Student: What are the two sequences?

Tutor: The target is a PqqD family protein from a Desulfurococcaceae archaeon: MSEEESLRGKIDSSVIEKYMNMRDTKPMRRGNFLGVERDKFYVAVSEEEVYELSPLAYYVWSLCDGEHSVRDIALDISNNANVPYHEVVEPLLIVLEQMQKAGLVEF

The starting binder is a nanobody, numbered sequentially rather than by an antibody scheme: EVQLQASGGGLVQAGGSLRLSCAASRSLSYLDYFGWYRQAPGKQRELVASIALFGSTYYPDSVKGRFAISRDNAENTVYLQMNSLKPEDTAVYYCNTRNGIGNSFWGQGTQVTVSS

Folding the sequences together gives this model.
């Protein structure tokens, strides 16, 4: 069964299309980790731009090393959080888009 | 850019129950955390329940076992079920969400009043 066929009927088709276009890309994180306070992870993109990453966002950011594909990250989250793969896809694409727009990752 | 609409508050007798709803203007997949906060007159706003994107929950001791947070992704809505209500639960309740990069969004409050 193809990966696209396994997702069909479980998530929206526009999300599947975006994922199929992105899944083999290997994003590279940008910025400098400043530290953690409770469950907020601080990353500076510049002197004036510091972001408070959630635990999930920080986990994804840390995996963006130019060697993990988006698909590798999705499978990693699915396995380590015990979440069905189809439930990981849309949230992952969203957090990557948020981080890209903020300058936290580069594709 | 996320709008939140809280509802379901009201007047209830001690020992009673209420269910609060918070409808989001976007898919809940956009939201890493969702929290219910309350603020009584003269007090600081305090967290009473939170739920993470993949379902793990947190409650402070003051409400643990009495309050339950849940989410309905199909309706883009998060709920707070409040049971065994006490007069000290009287407050304005606010819903809050945060995305993965630290942007925070608040709904308008809904009044909960618990009479003895």
């Amino acid at each position: 069964m193809s990966e696209e066929e396994s997702l069909r009927g479980k998530i929206d088709s526009s999300v599947i299309e975006k994922y199929m276009n992105m899944r083999d890309t290997k994003p590279m994180r940008r910025g400098n980790f400043l530290g953690v306070e409770r469950d907020k992870f601080y990353v500076a993109v510049s002197e004036e731009e510091v972001y408070e990453l959630s635990p999930l966002a920080y986990y994804v950011w840390s995996l963006c090393d130019g060697e993990h594909s988006v698909r590798d990250i999705a499978l990693d989250i699915s396995n380590n959080a015990n979440v069905p793969y189809h439930e990981v896809v849309e949230p992952l694409l969203i957090v990557l888009e948020q981080m890209q727009k903020a300058g936290l990752v580069e594709f | 850019e996320v709008q939140l609409q809280a509802s379901g508050g009201g007047l209830v007798q001690a020992g009673g129950s209420l269910r609060l709803s918070c409808a989001a203007s976007r898919s809940l997949s956009y939201l890493d955390y969702f929290g219910w906060y309350r603020q009584a007159p003269g007090k600081q706003r305090e967290l009473v329940a939170s739920i993470a994107l993949f379902g793990s929950t947190y409650y402070p001791d003051s409400v643990k076992g009495r309050f339950a947070i849940s989410r309905d992704n199909a309706e883009n809505t998060v709920y707070l079920q409040m049971n065994s209500l006490k007069p000290e639960d009287t407050a304005v309740y606010y819903c809050n969400t945060r995305n993965g990069i630290g942007n925070s969004f608040w709904g308008q409050g809904t009044q909960v009043t618990v009479s003895s």

Student: Where does it sit?

Tutor: Across target strand residues Y51 to S54 and a largely hydrophobic, mostly helical surface including L56, I77, V88, P91, I94 and Q98. All structures and binding outcomes here are computational estimates, not measurements. Each mutant is compared with the incumbent, the best design so far.

Student: What does A52E in the binder's CDR2 do?

Tutor: A52 has no steady target contact. The substitution is predicted to be tolerated, with no real gain. Glutamate finds no partner either, and the starting design stays.

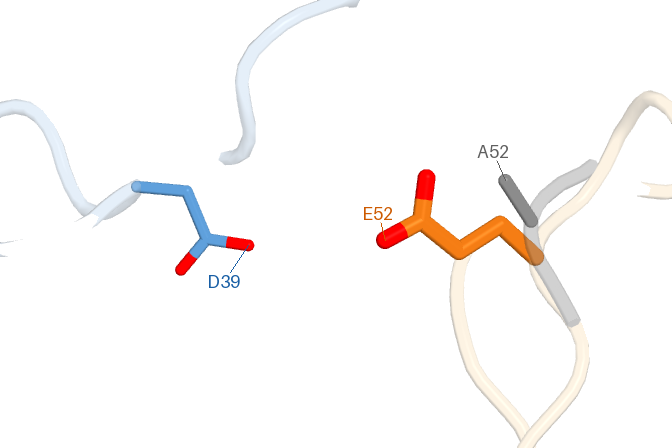
A52E near target D39, with the old side chain gray, the new one orange and target residues blue. These views use one predicted model apiece and draw its polar contacts as dashes; the text follows the consensus of the predictions, so the two can differ.

Student: And I101F in CDR3?

Tutor: I101 nestles against target Y51, L53, Q98 and M99. The change is predicted to be severely damaging, leaving no reliable pose. A rigid aromatic ring is probably too bulky for this pocket.

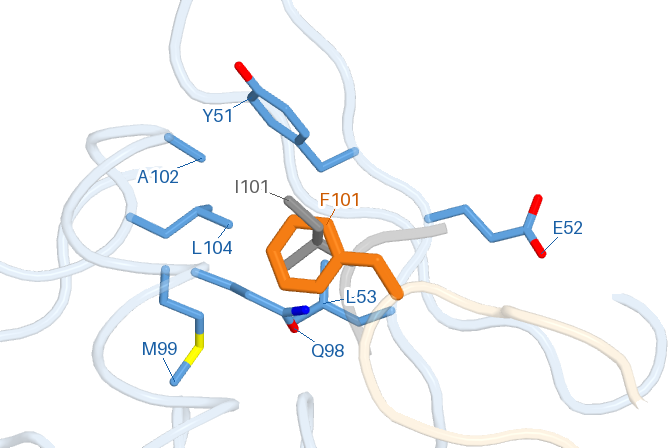
I101F with target Y51, L53, Q98 and M99.

Student: What about S27Y in CDR1 with G100L in CDR3?

Tutor: S27 grazes target E90, while G100's backbone hydrogen-bonds to target Q98 and the backbone of S54. This mutant ranks far lower and cannot be placed confidently. Leucine may crowd the close backbone approach, though either substitution could be responsible.

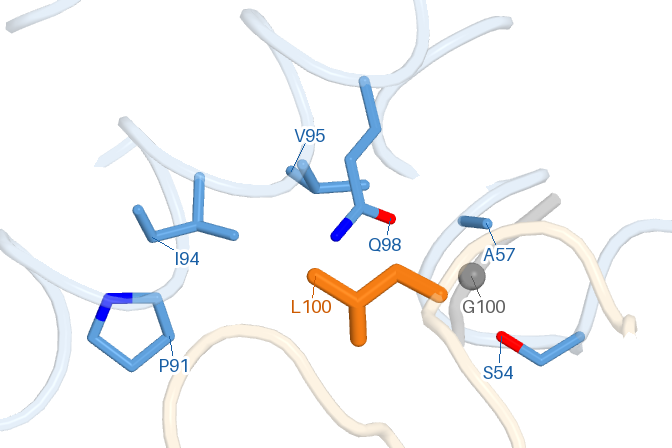
G100L with target S54, I94 and Q98.

Student: How does L53M in CDR2 fare?

Tutor: The binder's L53 rests on target P91. Methionine is predicted to impair binding greatly, and no dependable pose emerges. Both residues are hydrophobic, so leucine's particular shape may matter.

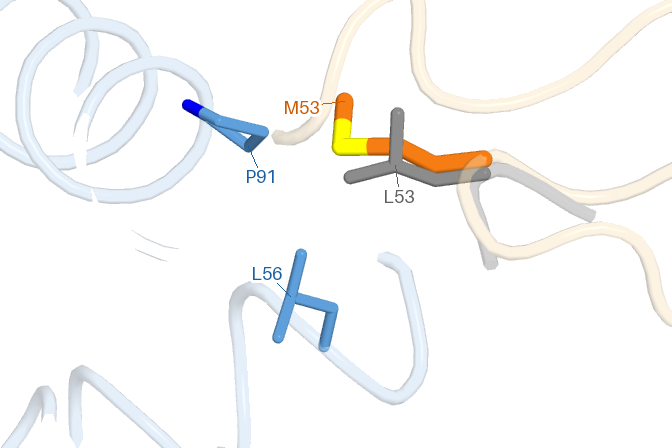
L53M with target L56 and P91.

Student: And G100S with I101N?

Tutor: These replace the glycine bonded to target S54 and Q98 and the isoleucine in the neighboring pocket. The pair ranks much worse, with no convincing placement. Burying a polar amide could be costly, as could adding a side chain at 100, but the effects are not separated.

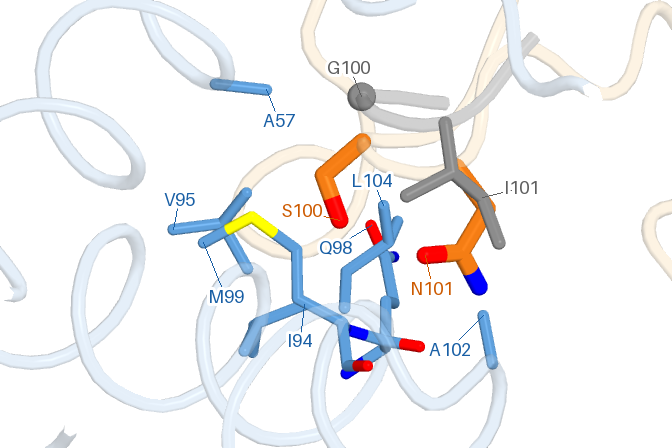
I101N and G100S laid onto the earlier design's pose, with target I94, Q98 and M99.

Student: What does A52S do?

Tutor: Again the alanine has no steady contact to give up. The mutant ranks far lower. Serine makes none either, and G100 loses its hydrogen bond to target Q98. The local contacts do not explain why serine costs so much when glutamate is tolerated.

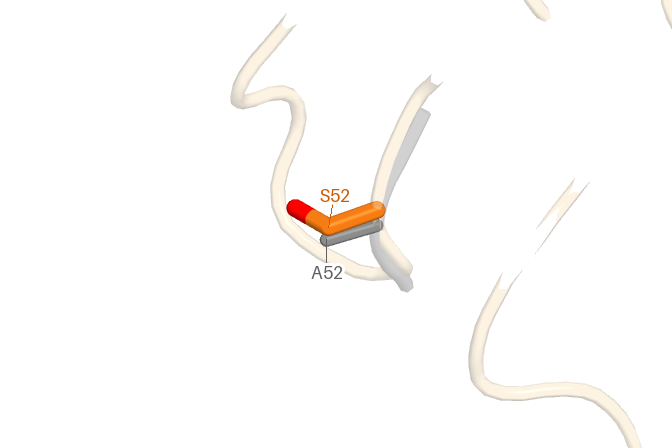
Close-up of A52S in the binder.

Student: How about S29Y in CDR1 with L53Q?

Tutor: S29 lies against target E90, and the binder's L53 against P91. Together the substitutions are predicted to impair binding. Y29 reaches both target residues and Q53 still meets P91, but the binder's D32 stops packing against target S54. Glutamine may suit the nonpolar proline ring less well, although tyrosine could share the blame.

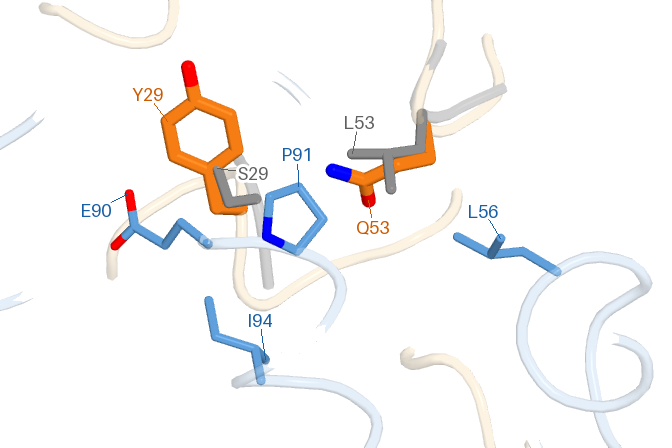
S29Y and L53Q with target L56, E90 and P91.

Student: And S27D with F54E in CDR2?

Tutor: S27 only brushes target E90, whereas F54 sits among target L56, I77, V83, V88 and P91. The combination is predicted to be highly damaging, and the pose becomes uncertain. A charge in that hydrophobic hollow is the likelier cause, though aspartate near E90 could add repulsion.

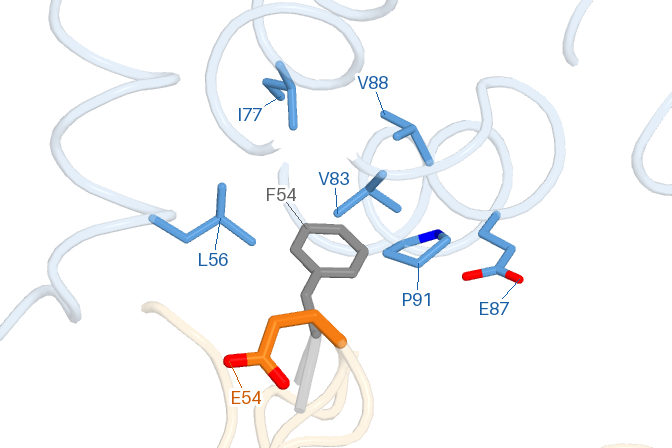
F54E with target L56, I77, V83, V88 and P91.

Student: What happens with I101T?

Tutor: This alters only the residue against target Y51, L53, Q98 and M99. It ranks far worse, without a trustworthy pose. Threonine keeps the branching but is smaller and polar. Taken with phenylalanine, that suggests the pocket needs both the right size and a nonpolar surface.

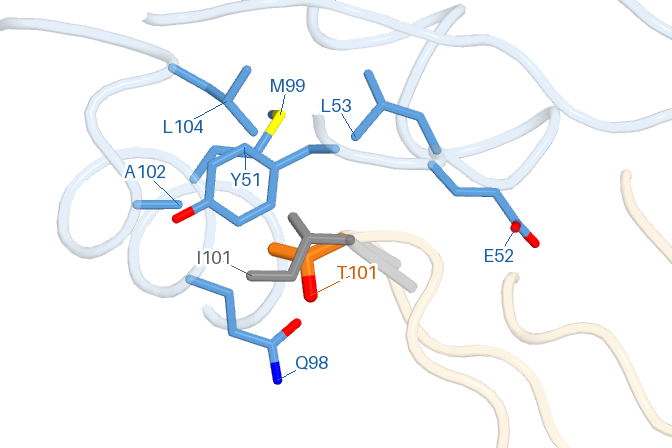
I101T with target Y51, L53, Q98 and M99.

Student: And N99T in CDR3?

Tutor: N99 leans on target Q98. The substitution is predicted to be advantageous, and this mutant becomes the incumbent. T99 only skims target S54 and Q98, but the pose shifts. The binder's L31 gains target V83, and D32 packs against L56 and hydrogen-bonds to its backbone. S29 leaves target E90, and Y30 loses I94 and its bond to Q98. Threonine may help by reshaping the loop rather than through its own contacts.

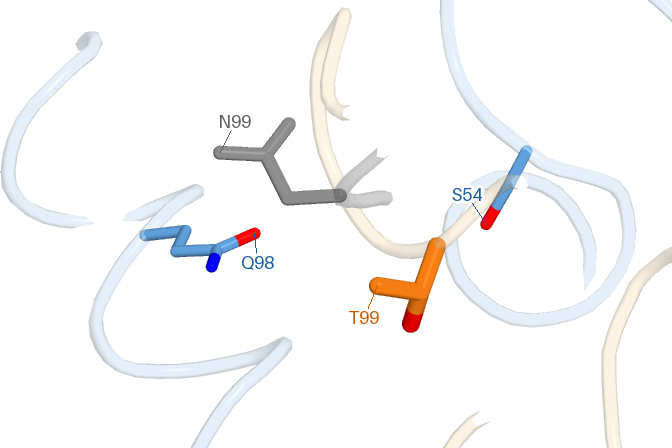
N99T with target S54 and Q98.

Student: On that background, what about L31I with Y33G in CDR1?

Tutor: L31 now touches target V83 and V88, and Y33 touches D39 and P55. The mutant ranks much lower and has no credible pose. Glycine removes a whole ring and may loosen the loop, but isoleucine's part is unknown.

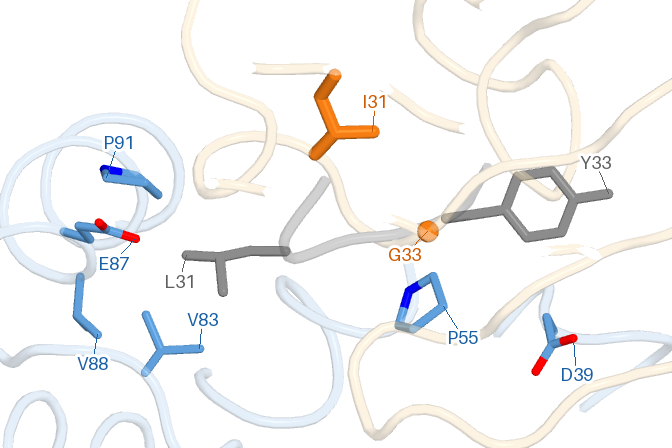
L31I and Y33G laid onto the earlier design's pose, with target D39, P55, V83 and V88.

Student: And L28Y in CDR1 with N103E in CDR3?

Tutor: L28 has no lasting contact, while N103 hydrogen-bonds to target Q98. The pair ranks worse. Neither new residue holds on to the target, and the pose moves. The binder's L53 gains target P91 and F54 gains L56 and V83, but L31 loses V83 and D32 loses L56. Losing N103's bond may contribute.

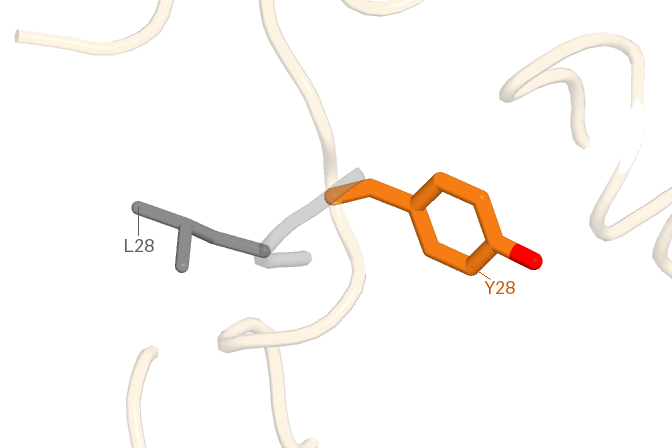
L28Y, with the old binder laid onto the new pose.

Student: What of L28V with D32L, both in CDR1?

Tutor: L28 stays clear of the target. D32 hydrogen-bonds to target S54 and the L56 backbone, and packs against L56. These changes are predicted to impair binding sharply, with no well-defined pose. Leucine's side chain cannot make those bonds, a plausible cause, though L28V is not tested alone.

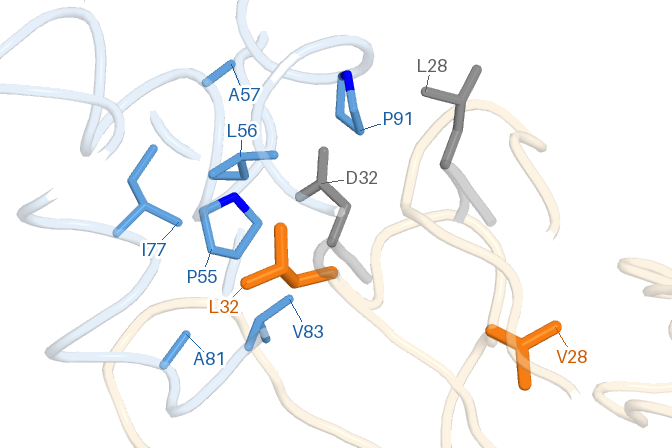
D32L and L28V with target P55, L56 and A57.

Student: And L31F with A52E?

Tutor: L31 lies against target V83 and V88, and A52 now just grazes D39 and P55. The pair is predicted to improve binding and becomes the incumbent. Neither new side chain makes a steady contact, but the pose shifts again. The binder's S29 regains target E90, Y30 its bond to Q98, and L53 its contact with P91, while D32 loses L56 and Y33 loses D39. The benefit seems indirect. A52E is neutral alone, but on a different background, so F31 cannot take sole credit.

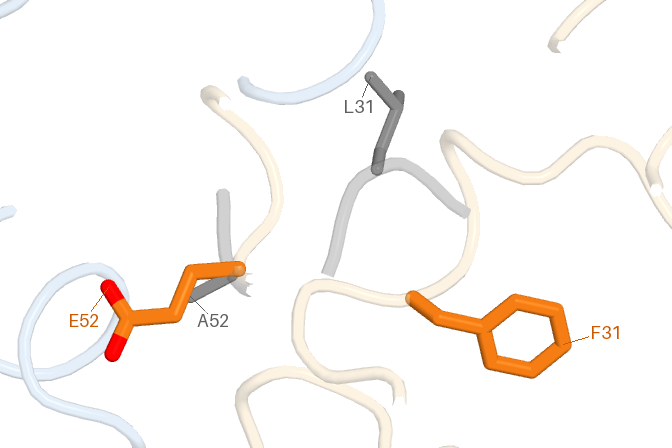
L31F and A52E, with the old binder laid onto the new pose.

Student: How does L53I with G100R do?

Tutor: The binder's L53 meets target P91, and G100 pairs with the backbone of target S54. The mutant ranks far lower, and its placement is unreliable. Arginine may not fit where glycine does, and isoleucine may fit the proline poorly. Either could suffice.

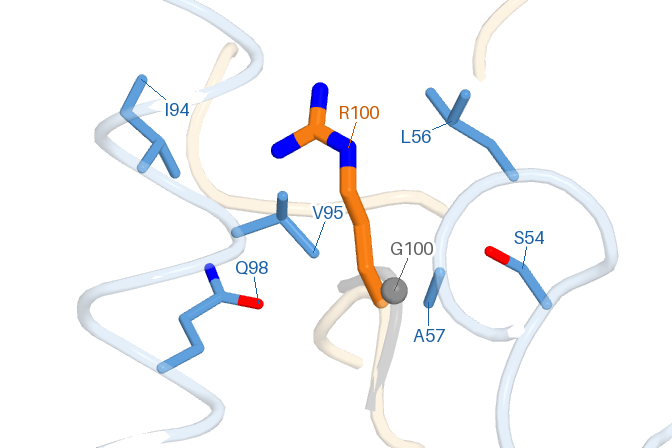
G100R with target S54, L56, I94 and Q98.

Student: And F34Y in CDR1?

Tutor: F34 has no steady contact with the target. The mutant ranks about level, so the incumbent stays. Tyrosine makes no contact either, so its hydroxyl presumably has little to gain or disturb.

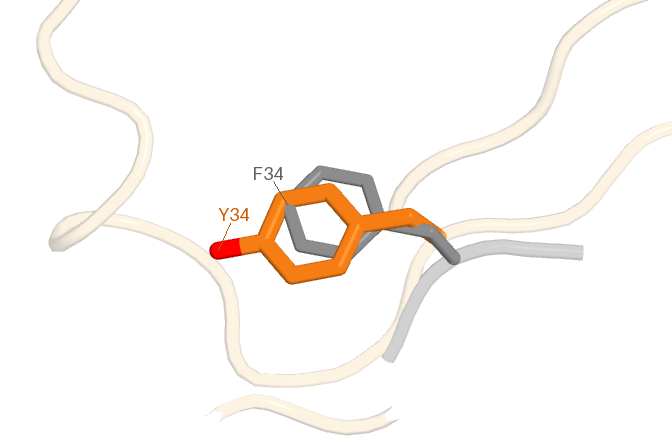
Close-up of F34Y in the binder.

Student: Which design is best overall?

Tutor: The one carrying L31F, A52E and N99T. It ranks far higher than the start, and its predicted interface is confident: EVQLQASGGGLVQAGGSLRLSCAASRSLSYFDYFGWYRQAPGKQRELVASIELFGSTYYPDSVKGRFAISRDNAENTVYLQMNSLKPEDTAVYYCNTRTGIGNSFWGQGTQVTVSS

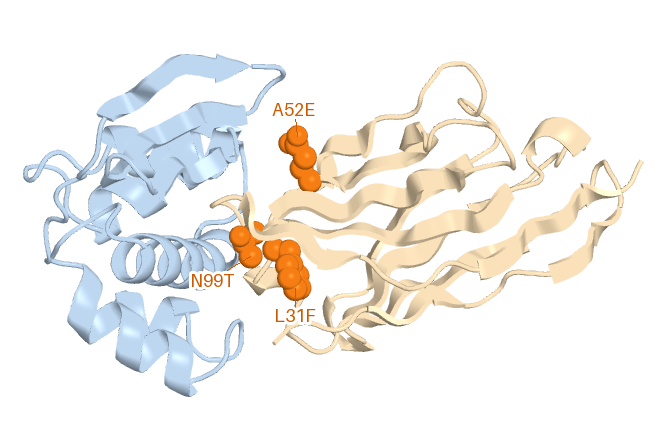
The final complex, target pale blue and binder pale orange, with side chains that differ from the start as orange spheres.

Student: So what does this target want from a binder?

Tutor: The predictions favor a CDR3 that lies along the target's strand, with G100 and G102 bonding backbone to backbone with target S54 and E52. Between them, I101 supplies a medium-sized aliphatic side chain against target Y51, L53, Q98 and L104. In CDR2, aromatic F54 covers target L56, I77, V83 and V88, and leucine at 53 meets P91. In CDR1, polar D32 bonds to target S54, Y30's backbone bonds to Q98, and S29 touches E90.

Threonine is favored at 99, as is the F31 and E52 pair, apparently through how the binder sits. The binder's R98 lies near target K40, a like-charge pairing that remains untested.

The predictions argue against aromatic or polar residues at 101, methionine at 53 and serine at 52. They also disfavor side chains at 100, a charge at 54 and a nonpolar residue at 32, though that evidence comes only from double mutants.